Side-chain changes in a minibinder against a DUF4430 domain

The target was a DUF4430 domain-containing protein from a Deltaproteobacteria bacterium.

Target sequence: MRPLSGVIVKTSTPGKFEKQMIEVTVTIDFGPTGRRPFEALVTVPDKSTVLDVLWNRLPVTTSPRYGMEHFVEEIDGVKNDFASDRGWRFEVNGRSSNVPAERYLVRNGDWIKWLYLVGSCS

Starting binder: QVDPDVKLSEEERAEYKFGAKLYYQYLPGYSDEYYEKYKNLSKATDAELVQINLEQKKYIKENAQ

Predicted starting complex, target first:
Amino acid sequence: MRPLSGVIVKTSTPGKFEKQMIEVTVTIDFGPTGRRPFEALVTVPDKSTVLDVLWNRLPVTTSPRYGMEHFVEEIDGVKNDFASDRGWRFEVNGRSSNVPAERYLVRNGDWIKWLYLVGSCS
Amino acid sequence: QVDPDVKLSEEERAEYKFGAKLYYQYLPGYSDEYYEKYKNLSKATDAELVQINLEQKKYIKENAQ
């Protein structure tokens, strides 16, 4: 019987302490498109950005806008439509951010939500 | 320095309006002062939209981490 209380979980001291994996939750709300929301638990390296997490899970198109190099234009076939006041934004832990997705460093346990904005009705 | 007679294409105008709404309506941390200044973007002139866009680009380049 070697289950293993006798098994040392070995290499608990790897040579790359800063390269740990973290887990984050990603939710994509496609708004009025009729698409079901997407949700996943995503494992990424420490120091990954909000954009990195998105990029690893769904097809994404970006372009330079608003002082960002990689403003999100399209997620999984759903494009921004500025004439109809629809476009992508994200929240982390229920709060909007003034740090772009390309620079927002996620932390373990963060909840990232992308929302396809609908109109200017409040 | 924004030319008061600047003209935006329809596409540019829509883009600039969306960007302004994204930052002042949905980004906690923009001051109430900014919101009050630009809350009625449907009536903004093209020059005002260009000014807002320049201010937001500068903010993003200098301050976003």
């Amino acid at each position: 019987m070697r289950p293993l209380s006798g098994v040392i979980v070995k290499t608990s001291t790897p040579g790359k302490f800063e390269k740990q994996m973290i887990e984050v939750t990603v939710t994509i709300d496609f708004g009025p498109t009729g698409r079901r929301p997407f949700e996943a638990l995503v494992t990424v390296p420490d120091k990954s950005t909000v954009l990195d997490v998105l990029w690893n899970r769904l097809p994404v198109t970006t372009s330079p806008r608003y002082g960002m190099e990689h403003f999100v234009e399209e997620i999984d076939g759903v494009k921004n439509d500025f004439a109809s006041d629809r476009g992508w934004r994200f929240e982390v832990n229920g709060r909007s951010s003034n740090v772009p997705a390309e620079r927002y460093l996620v932390r373990n346990g963060d909840w990232i939500k992308w929302l396809y904005l609908v109109g200017s009705c409040s | 320095q924004v030319d008061p007679d600047v003209k935006l294409s329809e596409e540019e105008r829509a883009e600039y309006k969306f960007g302004a709404k994204l930052y002042y309506q949905y980004l906690p941390g923009y001051s109430d002062e900014y919101y009050e200044k630009y809350k009625n973007l449907s009536k903004a002139t093209d020059a005002e939209l260009v000014q807002i866009n320049l201010e937001q680009k500068k903010y993003i380049k200098e301050n976003a981490q």

Every structure here was computed, and every verdict on binding is a prediction from a modeled interface, not a measurement.

Mutant 1. Changing isoleucine 60 to proline, in the binder's third helix, was predicted to be strongly deleterious. Ile60 had rested against target Gly67 and Pro100, with its backbone hydrogen-bonded to Arg103. The mutant could not be placed on the target with confidence, perhaps because proline, lacking a backbone NH, distorted the helix.

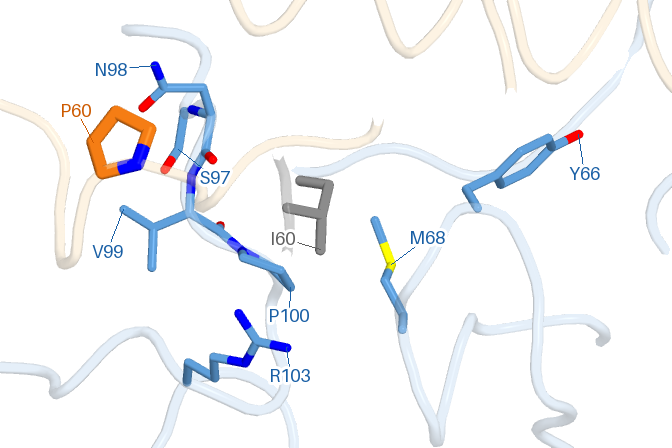
Isoleucine 60 to proline, overlaid on the earlier pose near target Tyr66, Pro100 and Arg103, with the old side chain gray, the new one orange and target residues blue. Each close-up shows one of several predicted models, with close polar atoms joined by dashes; only those that persist from model to model count as bonds in the text.

Mutant 2. In the same helix, tyrosine 59 to glutamine was predicted to be beneficial, and it became the baseline. The tyrosine had only grazed target Asn98, and the glutamine made no lasting contact. Binder Asn63, however, gained a hydrogen bond to the Asn98 backbone, and Ile60 moved from target Gly67 to Tyr66 and Met68, while backbone bonds to Arg103 were lost. Removing the ring may have let the helix settle differently.

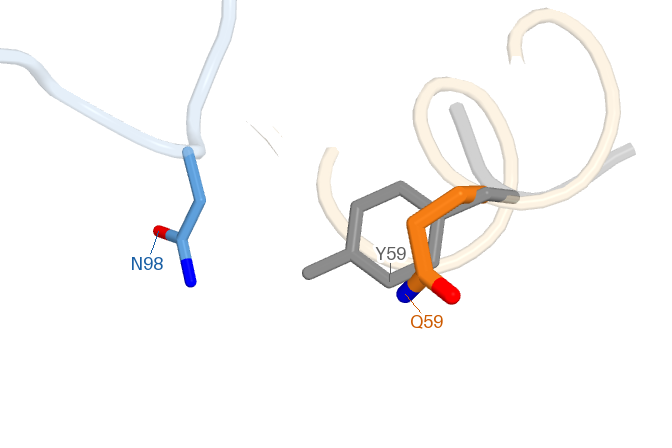
Tyrosine 59 to glutamine, beside target Asn98.

Mutant 3. Lysine 21 to tyrosine and tyrosine 26 to methionine, both in the first helix, were together predicted to be strongly beneficial. Position 21 traded a salt bridge with target Asp85 for packing against Arg89 and Val118 and a hydrogen bond to the Gly119 backbone. Met26 touched Asn98, where the tyrosine had also reached Ser97. The pose shifted, bringing binder Phe18 against target Tyr66 and Phe71. Better burial of aromatic rings may have helped, though the two changes could not be separated here. Both entered the baseline.

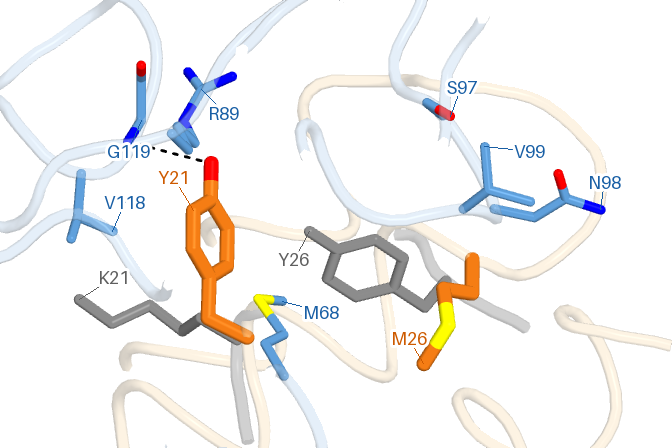
Lysine 21 to tyrosine and tyrosine 26 to methionine, with target Arg89, Asn98, Val118 and Gly119.

Mutant 4. Leucine 22 to alanine, also in the first helix, was predicted to be strongly deleterious. The leucine had lain against target Tyr66, and without it no reliable pose emerged. A methyl group was probably too small to fill the space beside that ring.

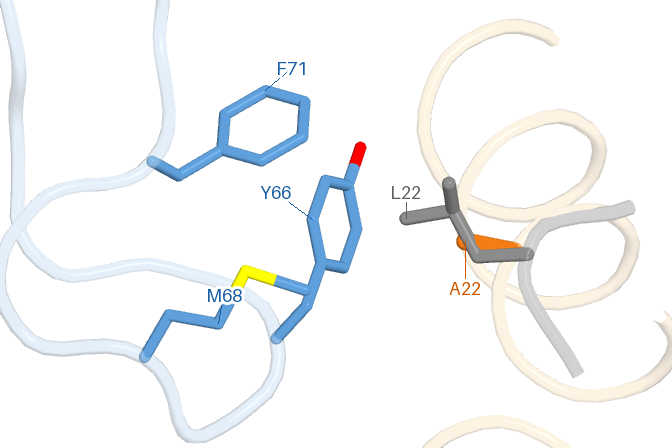
Leucine 22 to alanine, near target Tyr66, Met68 and Phe71.

Mutant 5. A strongly deleterious effect was predicted for alanine 14 to tryptophan, earlier in that helix. Ala14 had sat against the target loop at Phe82 and Ala83, and the mutant's placement was uncertain. Where an alanine already touches the target, there is likely little room for an indole.

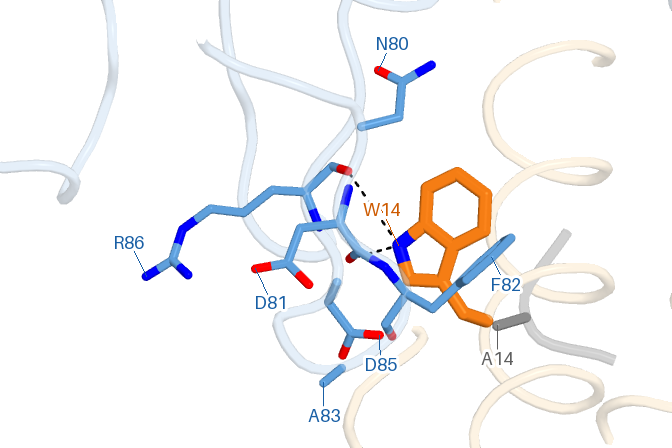
Alanine 14 to tryptophan, facing the target loop around Phe82 and Ala83.

Mutant 6. Returning methionine 26 to tyrosine was predicted to be deleterious, even though the ring kept the contact with target Asn98 and regained Ser97. The contacts did not explain this; a flexible methionine may simply fit the loop better. The reversal did show that Met26 had value of its own in the baseline.

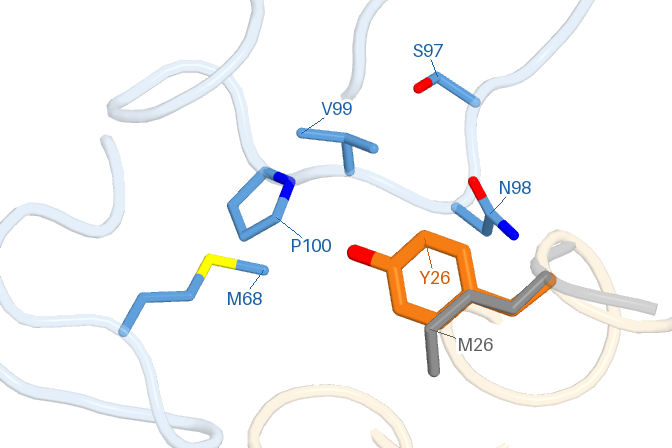
Methionine 26 to tyrosine, against target Ser97 and Asn98.

Mutant 7. Aspartate 32 to histidine in the second helix, with glutamine 56 to isoleucine in the third, was predicted to be neutral, and the baseline stayed. Position 32 lost its hydrogen bond to target Ser120. Position 56 lost one to the Tyr66 backbone but still packed against that residue. Binder Gln25 and Lys57 picked up contacts with target Arg89 and Gly67, respectively, which may have offset the losses.

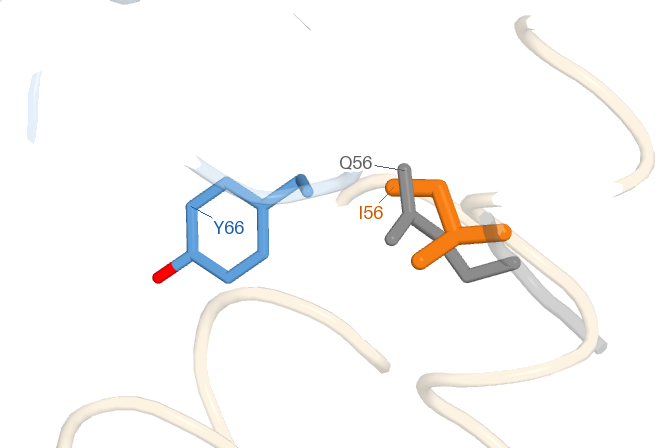
Glutamine 56 to isoleucine, beside target Tyr66.

Mutant 8. The pairing of phenylalanine 18 to tyrosine with tyrosine 21 to leucine was also predicted to be neutral and was not kept. Tyr18 preserved the ring's packing among target Tyr66, Phe71, Phe82, Gly87 and Val118, adding a hydrogen bond to the Trp88 backbone. Leu21 held Val118 but gave up Arg89 and the bond to Gly119, while binder Tyr34 gained a hydrogen bond to Arg89. Gains and losses may have canceled.

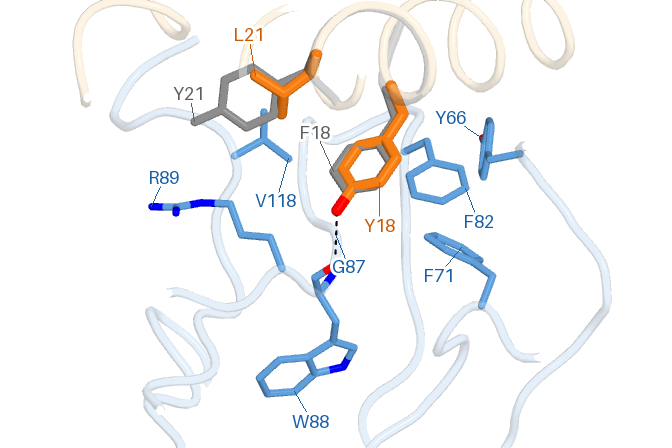
Phenylalanine 18 to tyrosine and tyrosine 21 to leucine, among target Phe71, Phe82, Trp88, Arg89 and Val118.

Mutant 9. In the second helix, tyrosine 35 to leucine was predicted to be beneficial. Both side chains packed against target Val118 and Gly119, so the contacts offered no clear reason. A compact aliphatic group may suit this small nonpolar patch better than a long phenol. Leu35 joined the baseline.

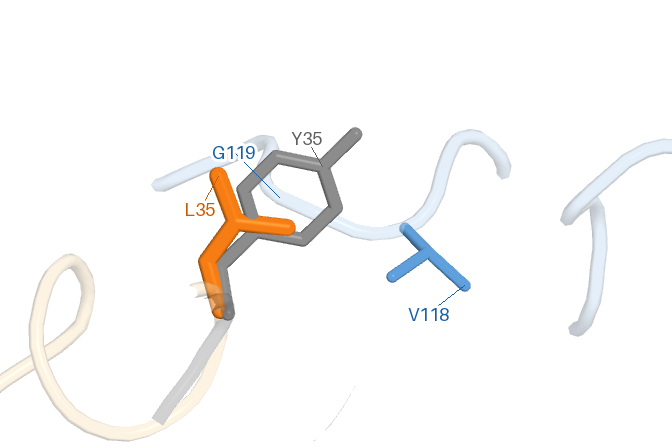
Tyrosine 35 to leucine, against target Val118 and Gly119.

Mutant 10. Leucine 35 to alanine, combined with glutamine 56 to asparagine, was predicted to be strongly deleterious. Ala35 no longer reached target Val118 or Gly119. Asn56, a carbon shorter than glutamine, lost the hydrogen bond to the Tyr66 backbone and only brushed that residue. Either shortening, or both, could have been responsible.

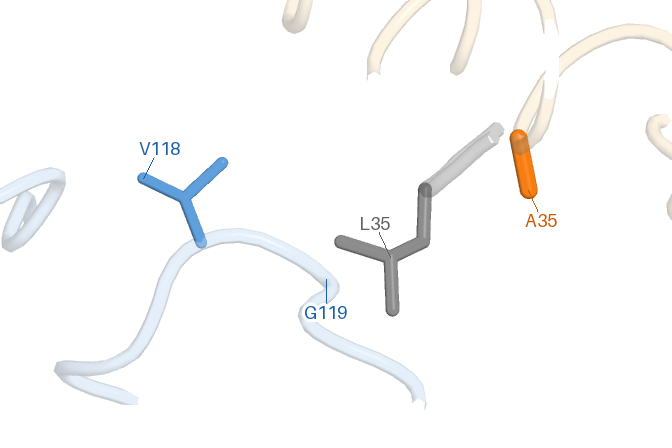
Leucine 35 to alanine, opposite target Val118 and Gly119.

Mutant 11. On its own, glutamine 56 to leucine was predicted to be strongly deleterious. The leucine neither bonded to nor packed against target Tyr66. The pose shifted, and although binder Leu22 and Tyr23 found new contacts, Gln25 lost its hydrogen bonds to target Arg89 and Ser96. Since isoleucine had been tolerated at 56 in mutant 7, the missing amide alone seemed an insufficient explanation; the lost packing and altered pose may have mattered more.

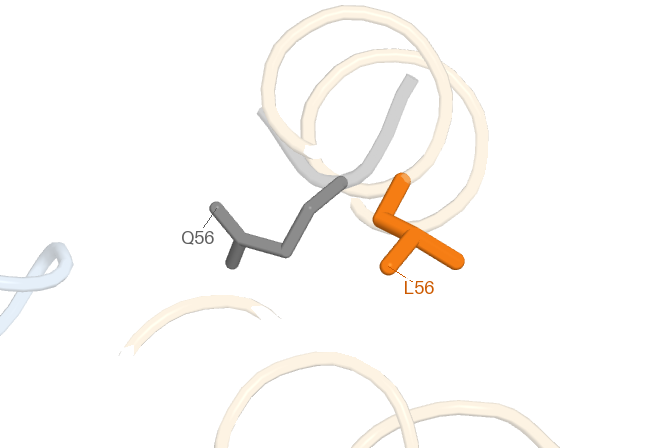
Glutamine 56 to leucine, with the old binder overlaid on the new pose and no target residue near enough to draw.

Mutant 12. Glutamine 56 to tyrosine was predicted to be deleterious, though less so than leucine. The ring stayed against target Tyr66 without making the backbone hydrogen bond. Binder Gly19 and Leu22 gained contacts, while Gln25 stopped packing on target Ser96. Staying on Tyr66 may have limited the damage, with the bulky ring fitting less well than glutamine or isoleucine.

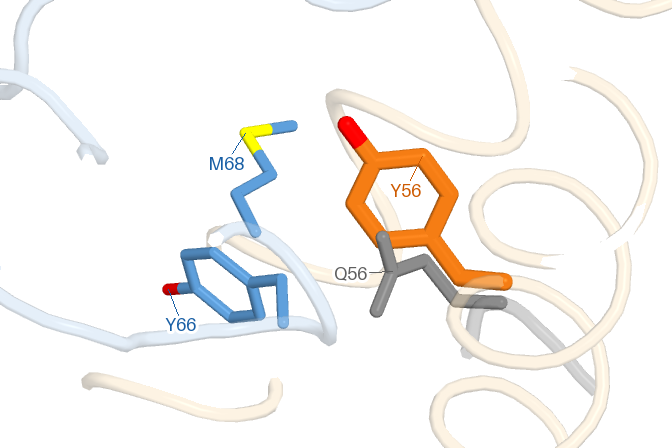
Glutamine 56 to tyrosine, near target Tyr66 and Met68.

Mutant 13. For leucine 22 to phenylalanine together with tyrosine 34 to alanine, the prediction was strongly deleterious. Phe22 packed against target Met68 in place of Tyr66, and position 34, in the second helix, lost a marginal contact with Ser96. Leaving Tyr66 was a plausible cause, but removing the ring at 34 might also have weakened the binder's own fold.

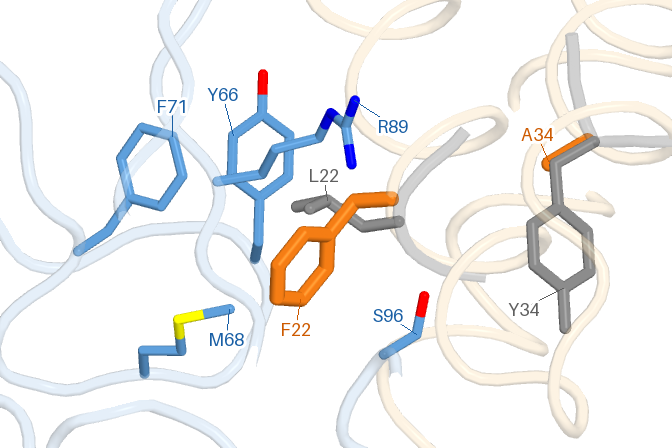
Leucine 22 to phenylalanine and tyrosine 34 to alanine, with target Tyr66, Met68 and Ser96.

Mutant 14. Glycine 19 to histidine and leucine 22 to proline were jointly predicted to be strongly deleterious. Gly19 had skimmed target Tyr66 and Leu22 had packed against it, whereas the mutant yielded no trustworthy pose. Histidine could have crowded the target ring, and proline could have kinked the first helix; neither was tested alone.

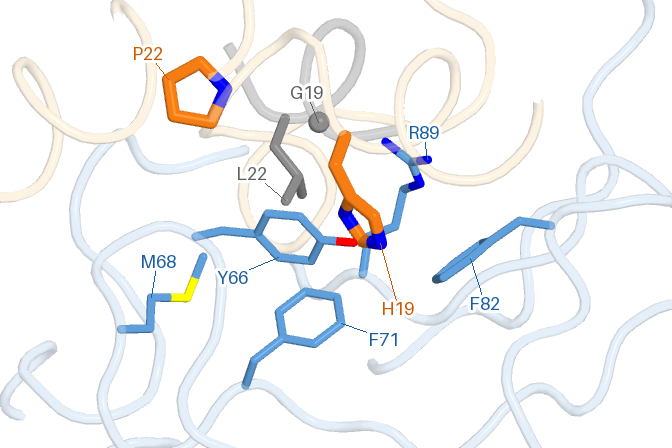
Glycine 19 to histidine and leucine 22 to proline, near target Tyr66, Met68 and Phe71.

Mutant 15. Changing both phenylalanine 18 and isoleucine 60 to tryptophan was predicted to be strongly deleterious. Trp18 kept most of its target neighbors but exchanged Phe71 for Arg86. Trp60 spread over Met68, Asn98, Val99 and Pro100 and bonded to the Tyr66 backbone, losing Gly67 and the bond to Arg103. One or both indoles may have been too large to seat properly, despite touching more of the target.

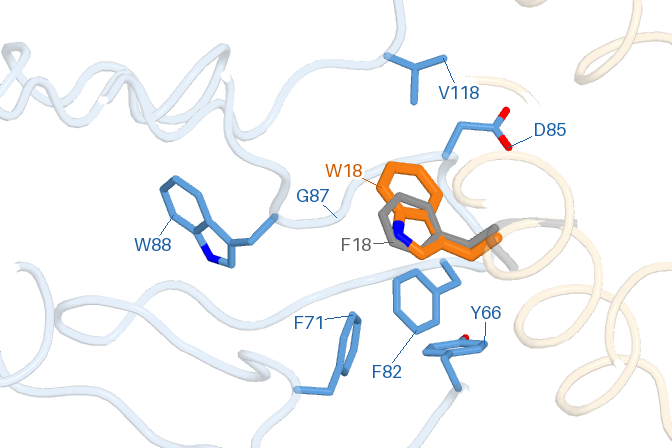
Phenylalanine 18 to tryptophan, among target Tyr66, Phe71, Phe82 and Val118.

Mutant 16. Leucine 22 to tyrosine was predicted to be deleterious. The ring reached target Met68, Phe71 and Arg89 but left Tyr66. As with phenylalanine, an aromatic group here pointed elsewhere, suggesting that leucine's fit against Tyr66 was worth more than the new contacts.

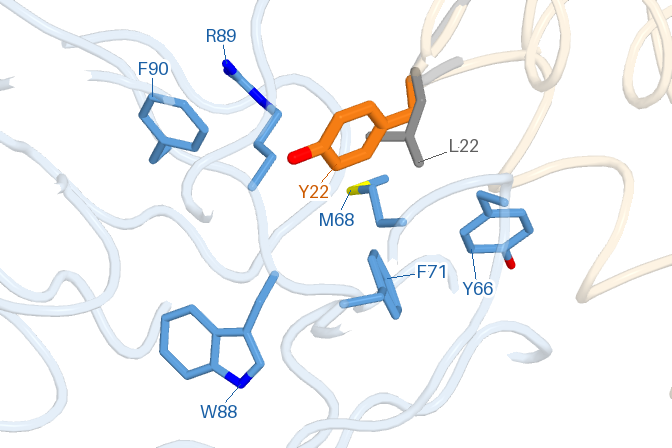
Leucine 22 to tyrosine, with target Tyr66, Met68, Phe71 and Arg89.

The best design was mutant 9, which carried Tyr21, Met26, Leu35 and Gln59. Its modeled interface was confident, and it was predicted to bind far better than the starting binder.

Final binder: QVDPDVKLSEEERAEYKFGAYLYYQMLPGYSDEYLEKYKNLSKATDAELVQINLEQKKQIKENAQ

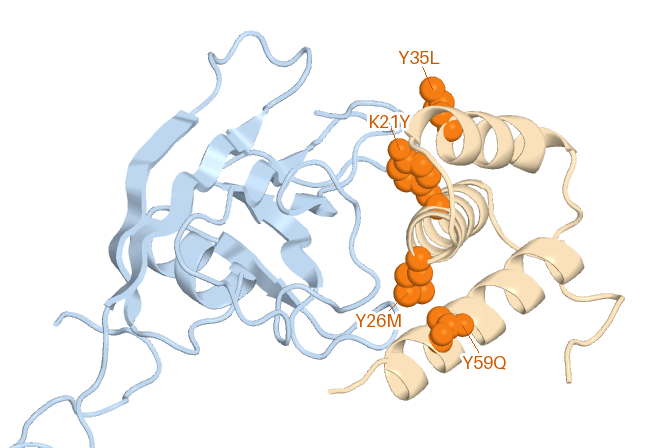
The final complex, with the target pale blue, the binder pale orange and the side chains that differ from the start as orange spheres.

The predictions favored a first helix fitted closely to the target's aromatic residues. That meant a small alanine at 14 against Phe82 and Ala83, a phenylalanine-sized ring at 18 among Tyr66, Phe71 and Phe82, and leucine at 22 on Tyr66. Further support came from binder Tyr21 against target Arg89 and Val118, and from methionine in preference to tyrosine at 26, beside Asn98. Binder Glu15 and Gln25, never varied, made polar links to target Arg65 and Arg89, respectively.

In the other helices, the predictions favored leucine at 35 on target Val118 and Gly119, and glutamine at 56 on Tyr66, with isoleucine tolerated there in a double mutant. They preferred glutamine to tyrosine at 59 and retained Ile60 against target Pro100. They argued against prolines in the contacting helices, tryptophans at occupied sites, and shortening side chains that already reached the target. Overall, this target appeared to reward a close fit, especially around its Tyr66, more than additional contacts.